The starting design was a nanobody (VHH) directed at a PD(D/E)XK endonuclease domain-containing protein.

Target sequence: MSTYKVGRSGEHLAAYFLLQYFDEIFEPNPTARYDFLVMKDDIPYKIQVKTSESTYHHRNKELVRWDIKKRVNRIKKDYNENEVDIFAFCYLPYDQIEFQPNRNLTATWQKELDYIKEVNPRKSLERSITIINALKENDI

Starting nanobody: QVQLQESGGGLVQPGGSLRLSCAASGDIFDAVYEGWYRQSPGKQRELVATIDEGGNTFHVYSVKGRFTISRENAKNAWYLQMNSLKPEDTGVYYCHAGFPGNRHSWGQGTQVTVSS

Structure prediction before any mutation:
């Protein structure tokens, strides 16, 4: 599958779960630093989808990896907290997605394949939203 | 209904350590995450740390590196190890469990006082 189709497939899977929770979903223009703007009770959240369709082996474990950084002039750069609120990590072969808040993430997000099999996308989304909301309330 | 009970709070000198425990009565199987909040005098309750069944943790910046949340699946219990305590950490600490549909269960709170 082409890189474009892989990315779009992950975005559609993420949108499926996002629509079950959020009131509205918008796709920004192609230059935006996120894939979706979603609204709940007039509160906006910026969602970035990262999609993988392959695994690799390391120390007898089968792993899925997602690069969180964006590419700028062939150099990877981190997403700052203002550019993305929540990442959606999609593994297409299992039609699985795990949402994570953009807080305390490494530059490369990795999970064992066995972990991915058991992820509950709705639970991960609700956890992510709760953390993001609580951090917005903590700000002075 | 799920009921939560904290233990392990108390009075400690700056630089000291405490370990908070939360025990859940009832089934927390469908919980979205478990966590700890705190409320300092004159302030709103704030998130401190969370953990989910997959072991994903989150700690707010003010406690990162000093506090560690952990979970004991077999005992319906989770913990907050609090090291290098500061007077600013003084407050009432609540254990918390979040459930689908934005439902929440809270403990009664345990006092932590860091006093020089």
């Amino acid at each position: 599958m082409s890189t474009y189709k892989v990315g779009r497939s992950g975005e559609h899977l993420a949108a499926y779960f996002l629509l079950q929770y959020f009131d509205e979903i918008f796709e920004p223009n192609p230059t935006a630093r996120y894939d979706f703007l979603v609204m709940k009770d007039d509160i906006p959240y910026k969602i970035q989808v990262k999609t993988s369709e392959s695994t690799y082996h390391h120390r007898n474990k089968e792993l899925v990896r997602w690069d969180i950084k964006k590419r700028v002039n062939r150099i990877k750069k981190d997403y700052n907290e203002n550019e993305v609120d929540i990442f959606a990590f999609c593994y297409l072969p299992y039609d699985q997605i795990e949402f994570q808040p953009n807080r305390n993430l490494t530059a490369t997000w990795q999970k064992e394949l066995d972990y991915i099999k058991e992820v509950n996308p709705r639970k991960s989304l609700e956890r992510s939203i709760t953390i993001i909301n609580a951090l917005k309330e903590n700000d002075i | 209904q799920v009921q939560l009970q904290e233990s392990g709070g108390g009075l400690v000198q700056p630089g000291g350590s405490l370990r908070l425990s939360c025990a859940a009565s009832g089934d927390i199987f469908d919980a979205v995450y478990e966590g700890w909040y705190r409320q300092s005098p004159g302030k709103q309750r704030e998130l401190v740390a969370t953990i989910d069944e997959g072991g994903n943790t989150f700690h707010v910046y003010s406690v990162k590196g000093r506090f560690t949340i952990s979970r004991e699946n077999a005992k319906n219990a989770w913990y907050l190890q609090m090291n290098s305590l500061k007077p600013e950490d003084t407050g009432v600490y609540y254990c918390h469990a979040g459930f689908p549909g934005n439902r929440h269960s809270w403990g009664q709170g345990t006092q932590v006082t860091v006093s020089s």

The nanobody lay mainly against a helix near the target's C-terminus. With each chain numbered sequentially, not by an antibody scheme, its CDR1 residues Val32 and Tyr33 covered the target from Lys123 to Thr130, and framework Leu47 met target Ile131 and Ala134. In CDR2, Asp52 formed a salt bridge with target Arg127, Asn56 hydrogen-bonded to target Lys111 and Tyr115, and Phe58 sat between the helix and a neighbouring target loop. All structures and outcomes here came from prediction, not measurement.

## Design 1: Phe58→Ile

Binder Phe58 rested against target Arg103, Asn104, Ile131 and Leu135. The expected effect of Phe58→Ile on affinity was negligible, and the starting design remained the current lead.

Isoleucine kept target Arg103 and Ile131 and reached Pro101, but gave up Asn104 and Leu135. A new hydrogen bond between binder Tyr61 and target Glu81 may have helped offset the losses.

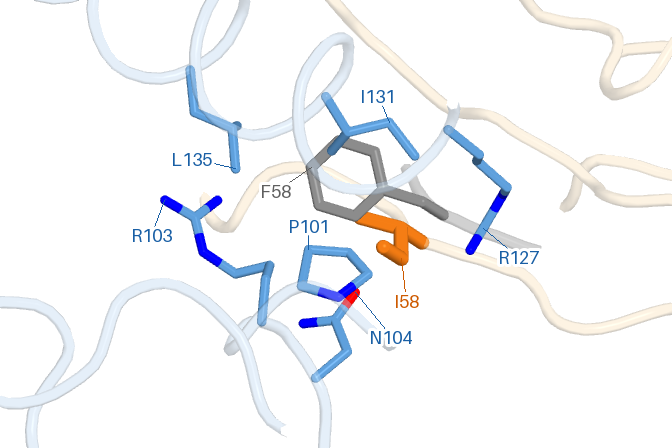
Phe58→Ile, with the old side chain in gray, the new one in orange, and target residues including Arg103, Ile131 and Leu135 in blue. Throughout, dashed lines are the polar contacts of just the one model drawn; the discussion ignores those that don't recur across predictions.

## Design 2: Asp52→Arg/Phe99→His

Binder Asp52 paired with target Arg127, while binder Phe99 in CDR3 only grazed target Glu126. Under Asp52→Arg/Phe99→His, predicted affinity fell sharply.

No reliable pose emerged. Placing a positive charge beside target Arg127 was the likely cause, although the two substitutions were not separated.

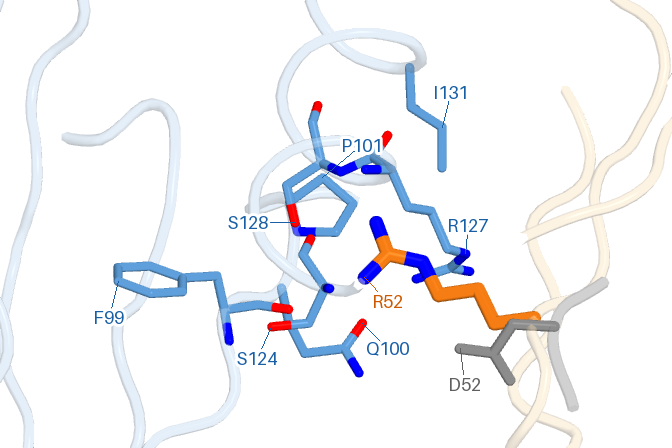
Asp52→Arg, laid onto the earlier pose, near target Gln100, Arg127 and Ile131.

## Design 3: Tyr33→Ala

Binder Tyr33 lay against target Arg127 and Thr130. Carrying Tyr33→Ala, the nanobody was predicted to bind far more strongly, and it became the current lead.

Alanine hardly reached target Arg127, but binder Glu53 gained a salt bridge to target Lys123 and binder Tyr37 met target Ala134. The bulky ring had perhaps kept its neighbours from settling against the helix: a residue in contact is not necessarily helping.

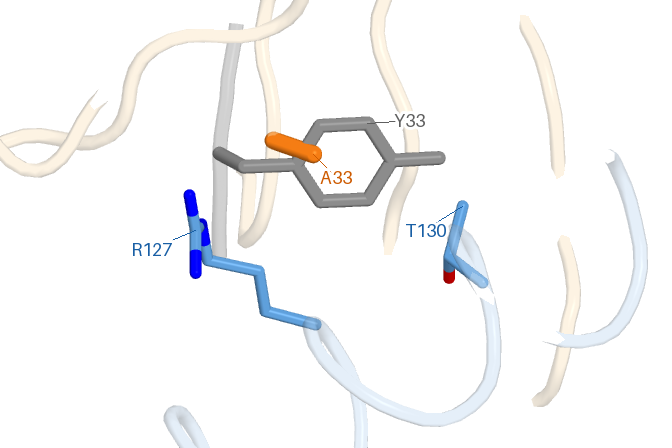
Tyr33→Ala beside target Arg127 and Thr130.

## Design 4: Gly98→Glu

Binder Gly98 in CDR3 had no consistent contact with the target. With Gly98→Glu made, modelled recognition improved greatly, and the substitution joined Ala33 in the current lead.

The glutamate lay against target Thr130 and hydrogen-bonded to it, while binder Asp30 gained a salt bridge to target Lys123. Engaging the threonine apparently outweighed the cost of approaching the negatively charged target Glu126.

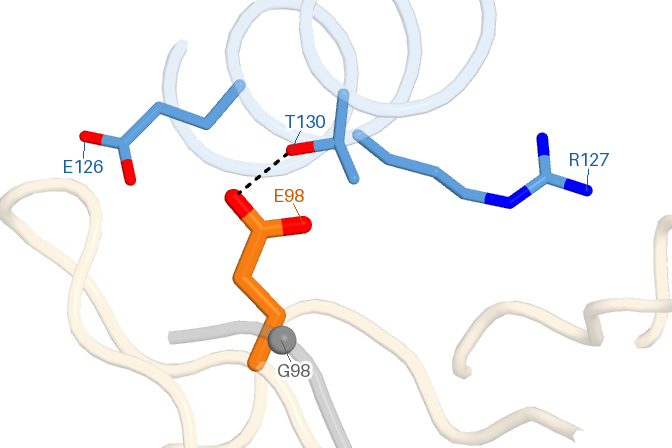
Gly98→Glu with target Glu126, Arg127 and Thr130.

## Design 5: Val32→Leu

Binder Val32 nestled among target Lys123, Glu126 and Arg127. The computed effect of Val32→Leu on affinity was detrimental, so valine stayed.

Leucine lost the contact with target Arg127, and the salt bridge from binder Asp30 disappeared. The longer side chain probably fitted this part of the helix less well than compact valine.

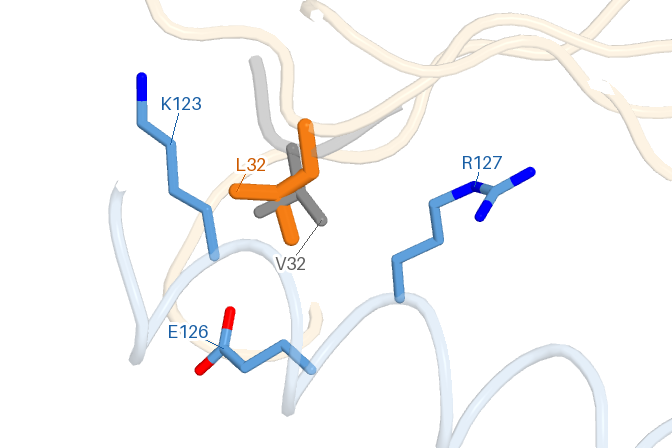
Val32→Leu among target Lys123, Glu126 and Arg127.

## Design 6: Phe58→Ile in a new background

In the current lead, Phe58 still touched target Arg103, Asn104, Ile131 and Leu135. Under Phe58→Ile, predicted affinity went down.

Isoleucine made the same trade as in design 1, but binder Tyr61 gained nothing this time, and binder Asp30 and Asn56 each lost a polar interaction. The cost of removing the ring seemed to depend on how the rest of the interface adjusted.

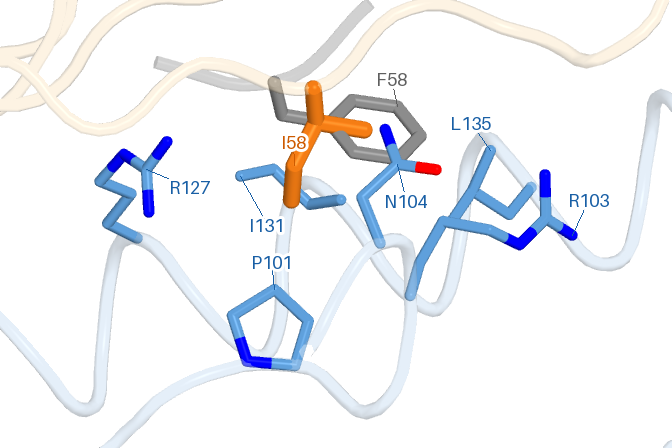
Phe58→Ile with target Pro101, Arg103, Ile131 and Leu135.

## Design 7: Thr50→Asn/Pro100→Leu

Binder Thr50 in CDR2 contacted target Ile131, and Pro100 in CDR3 skimmed target Glu126. Carrying Thr50→Asn/Pro100→Leu, the nanobody was predicted to be a stronger binder than the current lead, and replaced it.

Asn50 kept the old contact and added a hydrogen bond to target Arg127, while Leu100 lay along target Arg122 and Lys123. Backbone hydrogen bonds appeared from binder Phe29 and Ala31 to target Lys123, and from binder Asn102 to target Glu126, though binder Asp30 lost its salt bridge. Either substitution, or both, could have supplied the gain.

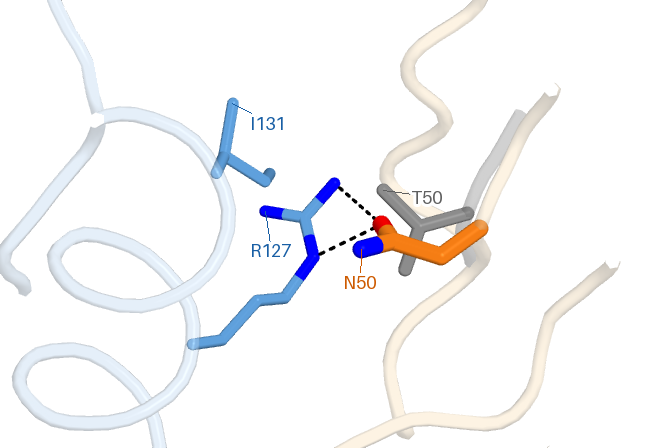
Thr50→Asn beside target Arg127 and Ile131.

## Design 8: Asp30→Glu/Asn56→Gly

Binder Asp30 in CDR1 now only brushed target Lys123. Binder Asn56 leaned on target Trp109 and hydrogen-bonded to Lys111 and Tyr115, with a backbone bond to Arg127. Once Asp30→Glu/Asn56→Gly was made, predicted recognition deteriorated.

Glu30 remained peripheral, and Gly56 kept only a faint contact with target Arg127. Losing the asparagine's network was the more plausible explanation.

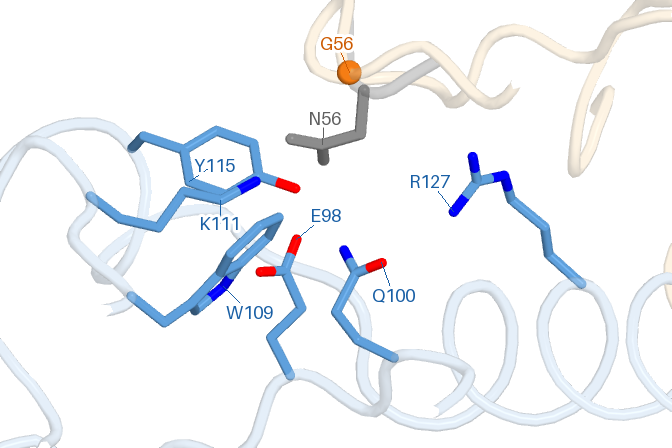
Asn56→Gly with target Trp109, Lys111, Tyr115 and Arg127.

## Design 9: Gly54→Asp

Binder Gly54 in CDR2 sat just within reach of target Tyr115. The predicted effect of Gly54→Asp on affinity was severely detrimental.

The variant could not be placed with confidence, so no contacts explained the result. The loop may have needed glycine's backbone freedom, or the acid may have been repelled by nearby target Glu98.

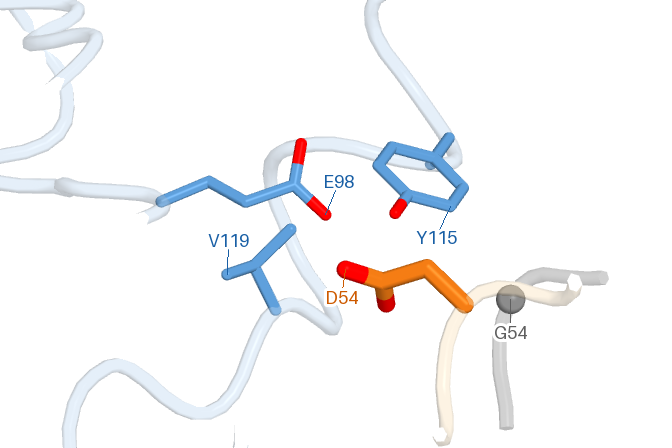
Gly54→Asp, laid onto the earlier pose, near target Glu98, Tyr115 and Val119.

## Design 10: Ala31→Val

Binder Ala31 in CDR1 made a backbone hydrogen bond to target Lys123. Under Ala31→Val, computed affinity held steady, and the current lead was kept.

Valine preserved the bond, as might be expected of an interaction that did not use the side chain.

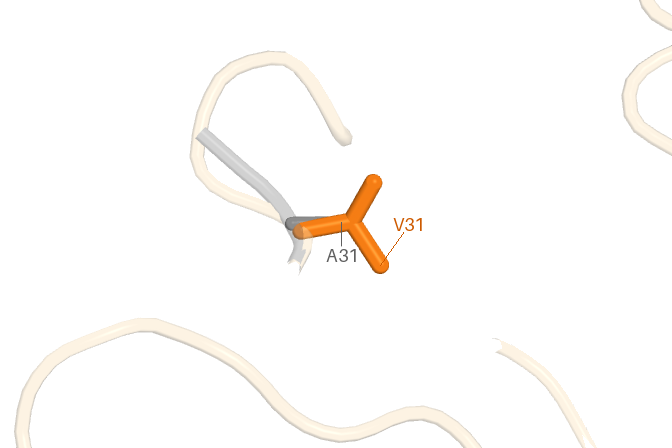
Ala31→Val, with no target residue close enough to draw.

## Design 11: Asn56→Asp/Glu98→Gly

Binder Asn56 engaged target Trp109, Lys111, Tyr115 and Arg127, and binder Glu98 held target Thr130. Carrying Asn56→Asp/Glu98→Gly, the nanobody was expected to bind far more weakly than the current lead.

The pose shifted, leaving Asp56 and Gly98 with only glancing contacts to target Tyr115 and Thr130, respectively. Reversing design 4 probably hurt, and the charge at binder position 56 may have added to the damage.

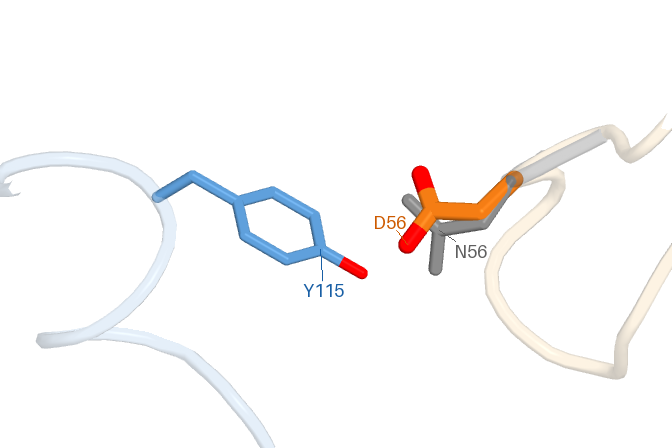
Asn56→Asp near target Tyr115, with the old binder laid onto the new pose.

## Design 12: Phe99→Trp/Asn102→Gly

In CDR3, Phe99 grazed target Glu126, while Asn102 hydrogen-bonded to target Tyr21 and made a backbone bond to Glu126. With Phe99→Trp/Asn102→Gly made, modelled recognition continued essentially unaltered, and neither substitution was adopted.

Both new residues scarcely touched target Glu126, and the bond to target Tyr21 vanished. Either the asparagine contributed little, or extra packing by binder Asn50 and Leu100 compensated.

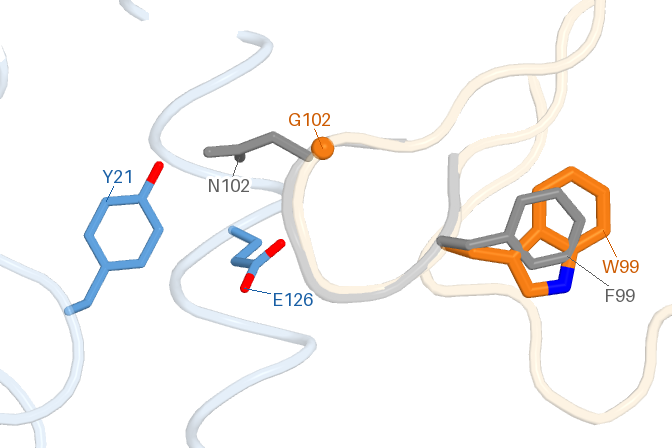
Phe99→Trp/Asn102→Gly with target Tyr21 and Glu126.

## Design 13: Phe58→Lys

Binder Phe58 lay against target Arg103, Ile131 and Leu135. The effect of Phe58→Lys on predicted affinity was strongly detrimental.

No dependable pose was found. Lysine would have brought a positive charge next to two hydrophobic side chains and an arginine, which probably explained why it fared worse than isoleucine had.

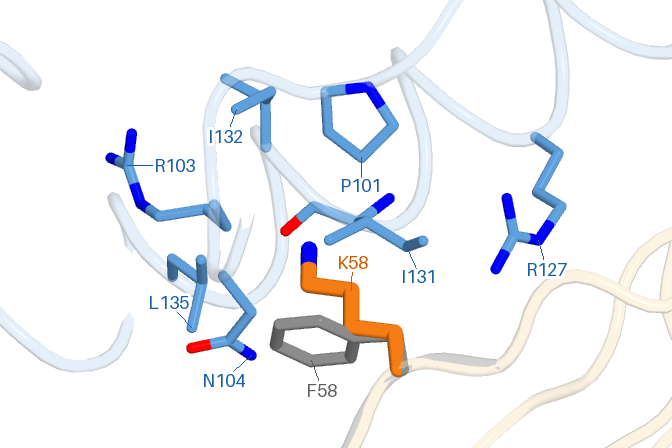
Phe58→Lys, laid onto the earlier pose, among target Arg103, Ile131 and Leu135.

## Design 14: Gly101→Pro

Binder Gly101 in CDR3 formed a backbone hydrogen bond with target Glu126. Under Gly101→Pro, expected affinity stayed about level, and glycine was retained.

Proline, which has no backbone amide hydrogen, lost that bond. Binder Asn50 and Leu100 again gained packing, possibly balancing the loss.

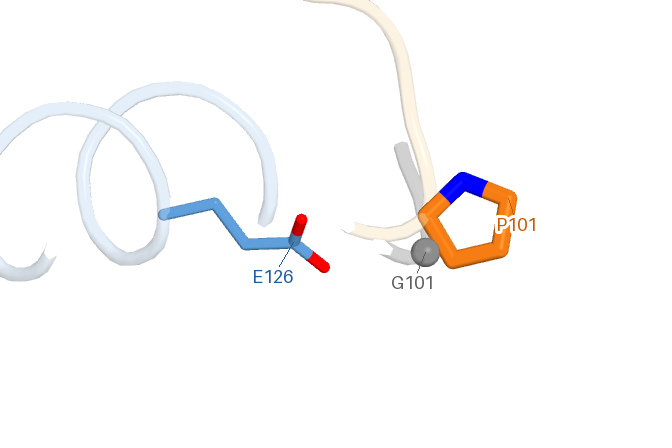
Gly101→Pro beside target Glu126.

## Design 15: Phe99→Tyr

Binder Phe99 had only marginal contact with target Glu126. Carrying Phe99→Tyr, the nanobody was predicted to bind much like the current lead, which stayed in place.

Tyrosine was equally detached, suggesting that its added hydroxyl found no useful partner.

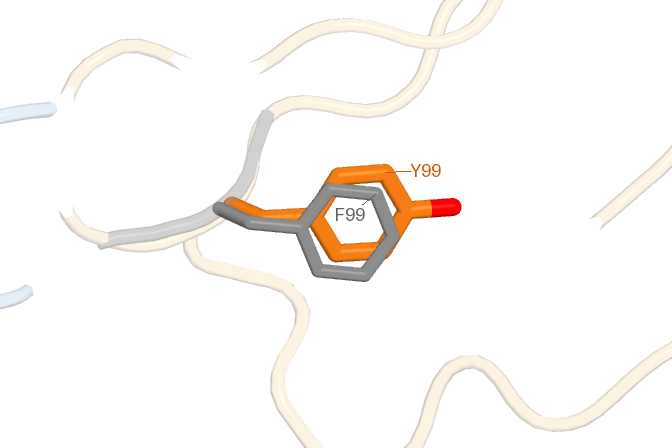
Phe99→Tyr, with no target residue near enough to show.

## Design 16: Gly54→Glu/Asn102→Ser

Binder Gly54 brushed target Tyr115, and binder Asn102 bonded to target Tyr21 and Glu126. When Gly54→Glu/Asn102→Ser was made, computed recognition worsened.

Serine kept both hydrogen bonds and Glu54 settled against target Tyr115, but binder Asn50 and Asn56 lost their packing against target Ile131 and Trp109, respectively. Together with design 9, this suggested that an acid at position 54 disturbed CDR2, though serine's role was not isolated.

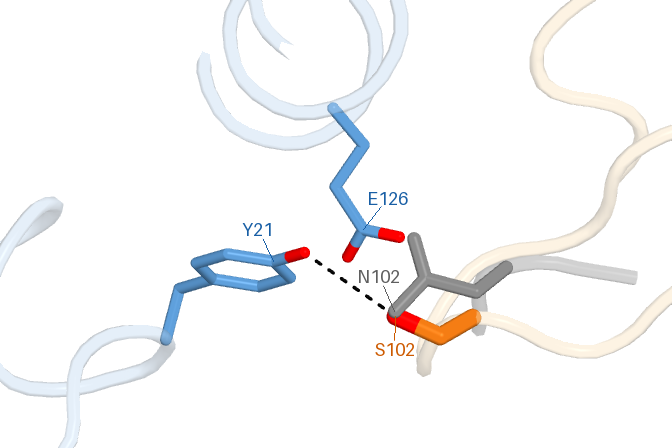
Asn102→Ser with target Tyr21 and Glu126.

## Design 17: Ile51→Thr/Asp52→Ser

In CDR2, Ile51 hardly met target Arg127, whereas Asp52 formed a salt bridge with it despite lying near target Glu98. The modelled effect of Ile51→Thr/Asp52→Ser on affinity was detrimental.

Thr51 stayed marginal, and Ser52 touched the arginine without pairing with its charge. The missing salt bridge was the likelier cause, consistent with design 2.

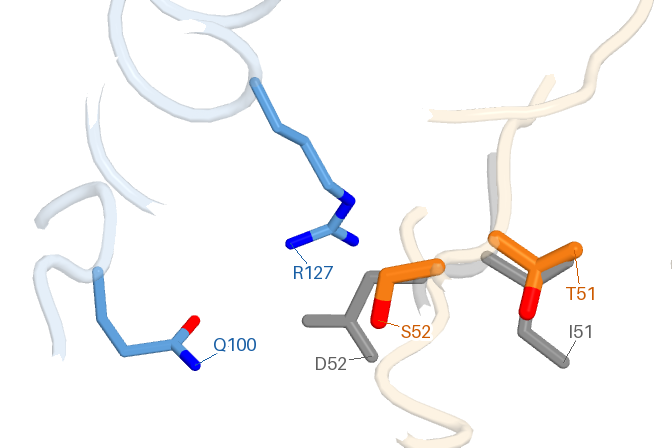
Ile51→Thr/Asp52→Ser near target Gln100 and Arg127.

## Design 18: Asn56→Gln

Binder Asn56 contacted target Trp109, Lys111, Tyr115 and Arg127. Under Asn56→Gln, predicted affinity went down.

Glutamine kept target Trp109 and Arg127 but lost the hydrogen bonds to Lys111 and Tyr115, and binder His59 and Lys64 let go of target Asn104. One extra methylene apparently put the amide out of position.

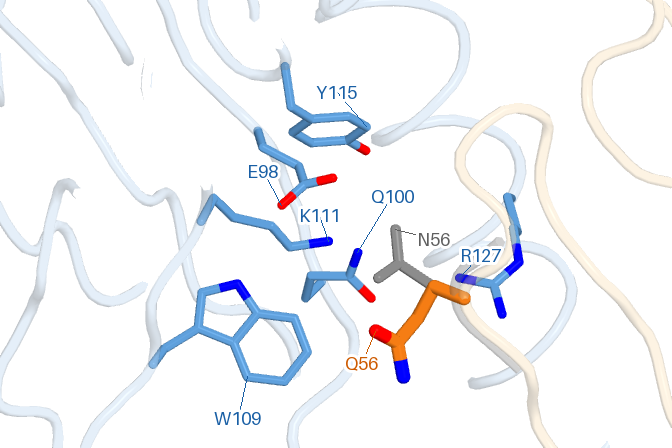
Asn56→Gln with target Trp109, Lys111, Tyr115 and Arg127.

## The final design and the target's preferences

Design 7, carrying Tyr33→Ala/Thr50→Asn/Gly98→Glu/Pro100→Leu, was the best overall. It had a confidently modelled interface and was predicted to bind far better than the start.

Final nanobody: QVQLQESGGGLVQPGGSLRLSCAASGDIFDAVAEGWYRQSPGKQRELVANIDEGGNTFHVYSVKGRFTISRENAKNAWYLQMNSLKPEDTGVYYCHAEFLGNRHSWGQGTQVTVSS

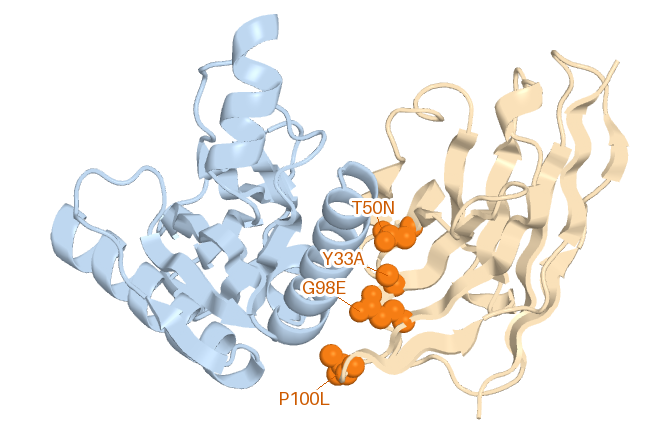
The final complex, with the target in pale blue, the binder in pale orange, and side chains that differ from the start as orange spheres.

The predictions favored a binder fitted closely to the target helix from Arg122 to Leu135. The largest gains came from a small residue at binder position 33 and a glutamate at 98 that reached target Thr130. Binder Asn50 and Leu100 helped as a pair, and compact valine suited position 32. In CDR2, the preferred residues were an acid at 52 facing target Arg127, glycine at 54, asparagine at 56 for target Lys111 and Tyr115, and a hydrophobic ring at 58 over target Ile131 and Leu135.

Binder positions 31, 99, 101 and 102 tolerated some change without benefit. The predictions argued against lengthening binder residues 32 or 56, an acid at 54, a positive charge at 58 and, on the evidence of paired substitutions, giving up the salt bridge at 52.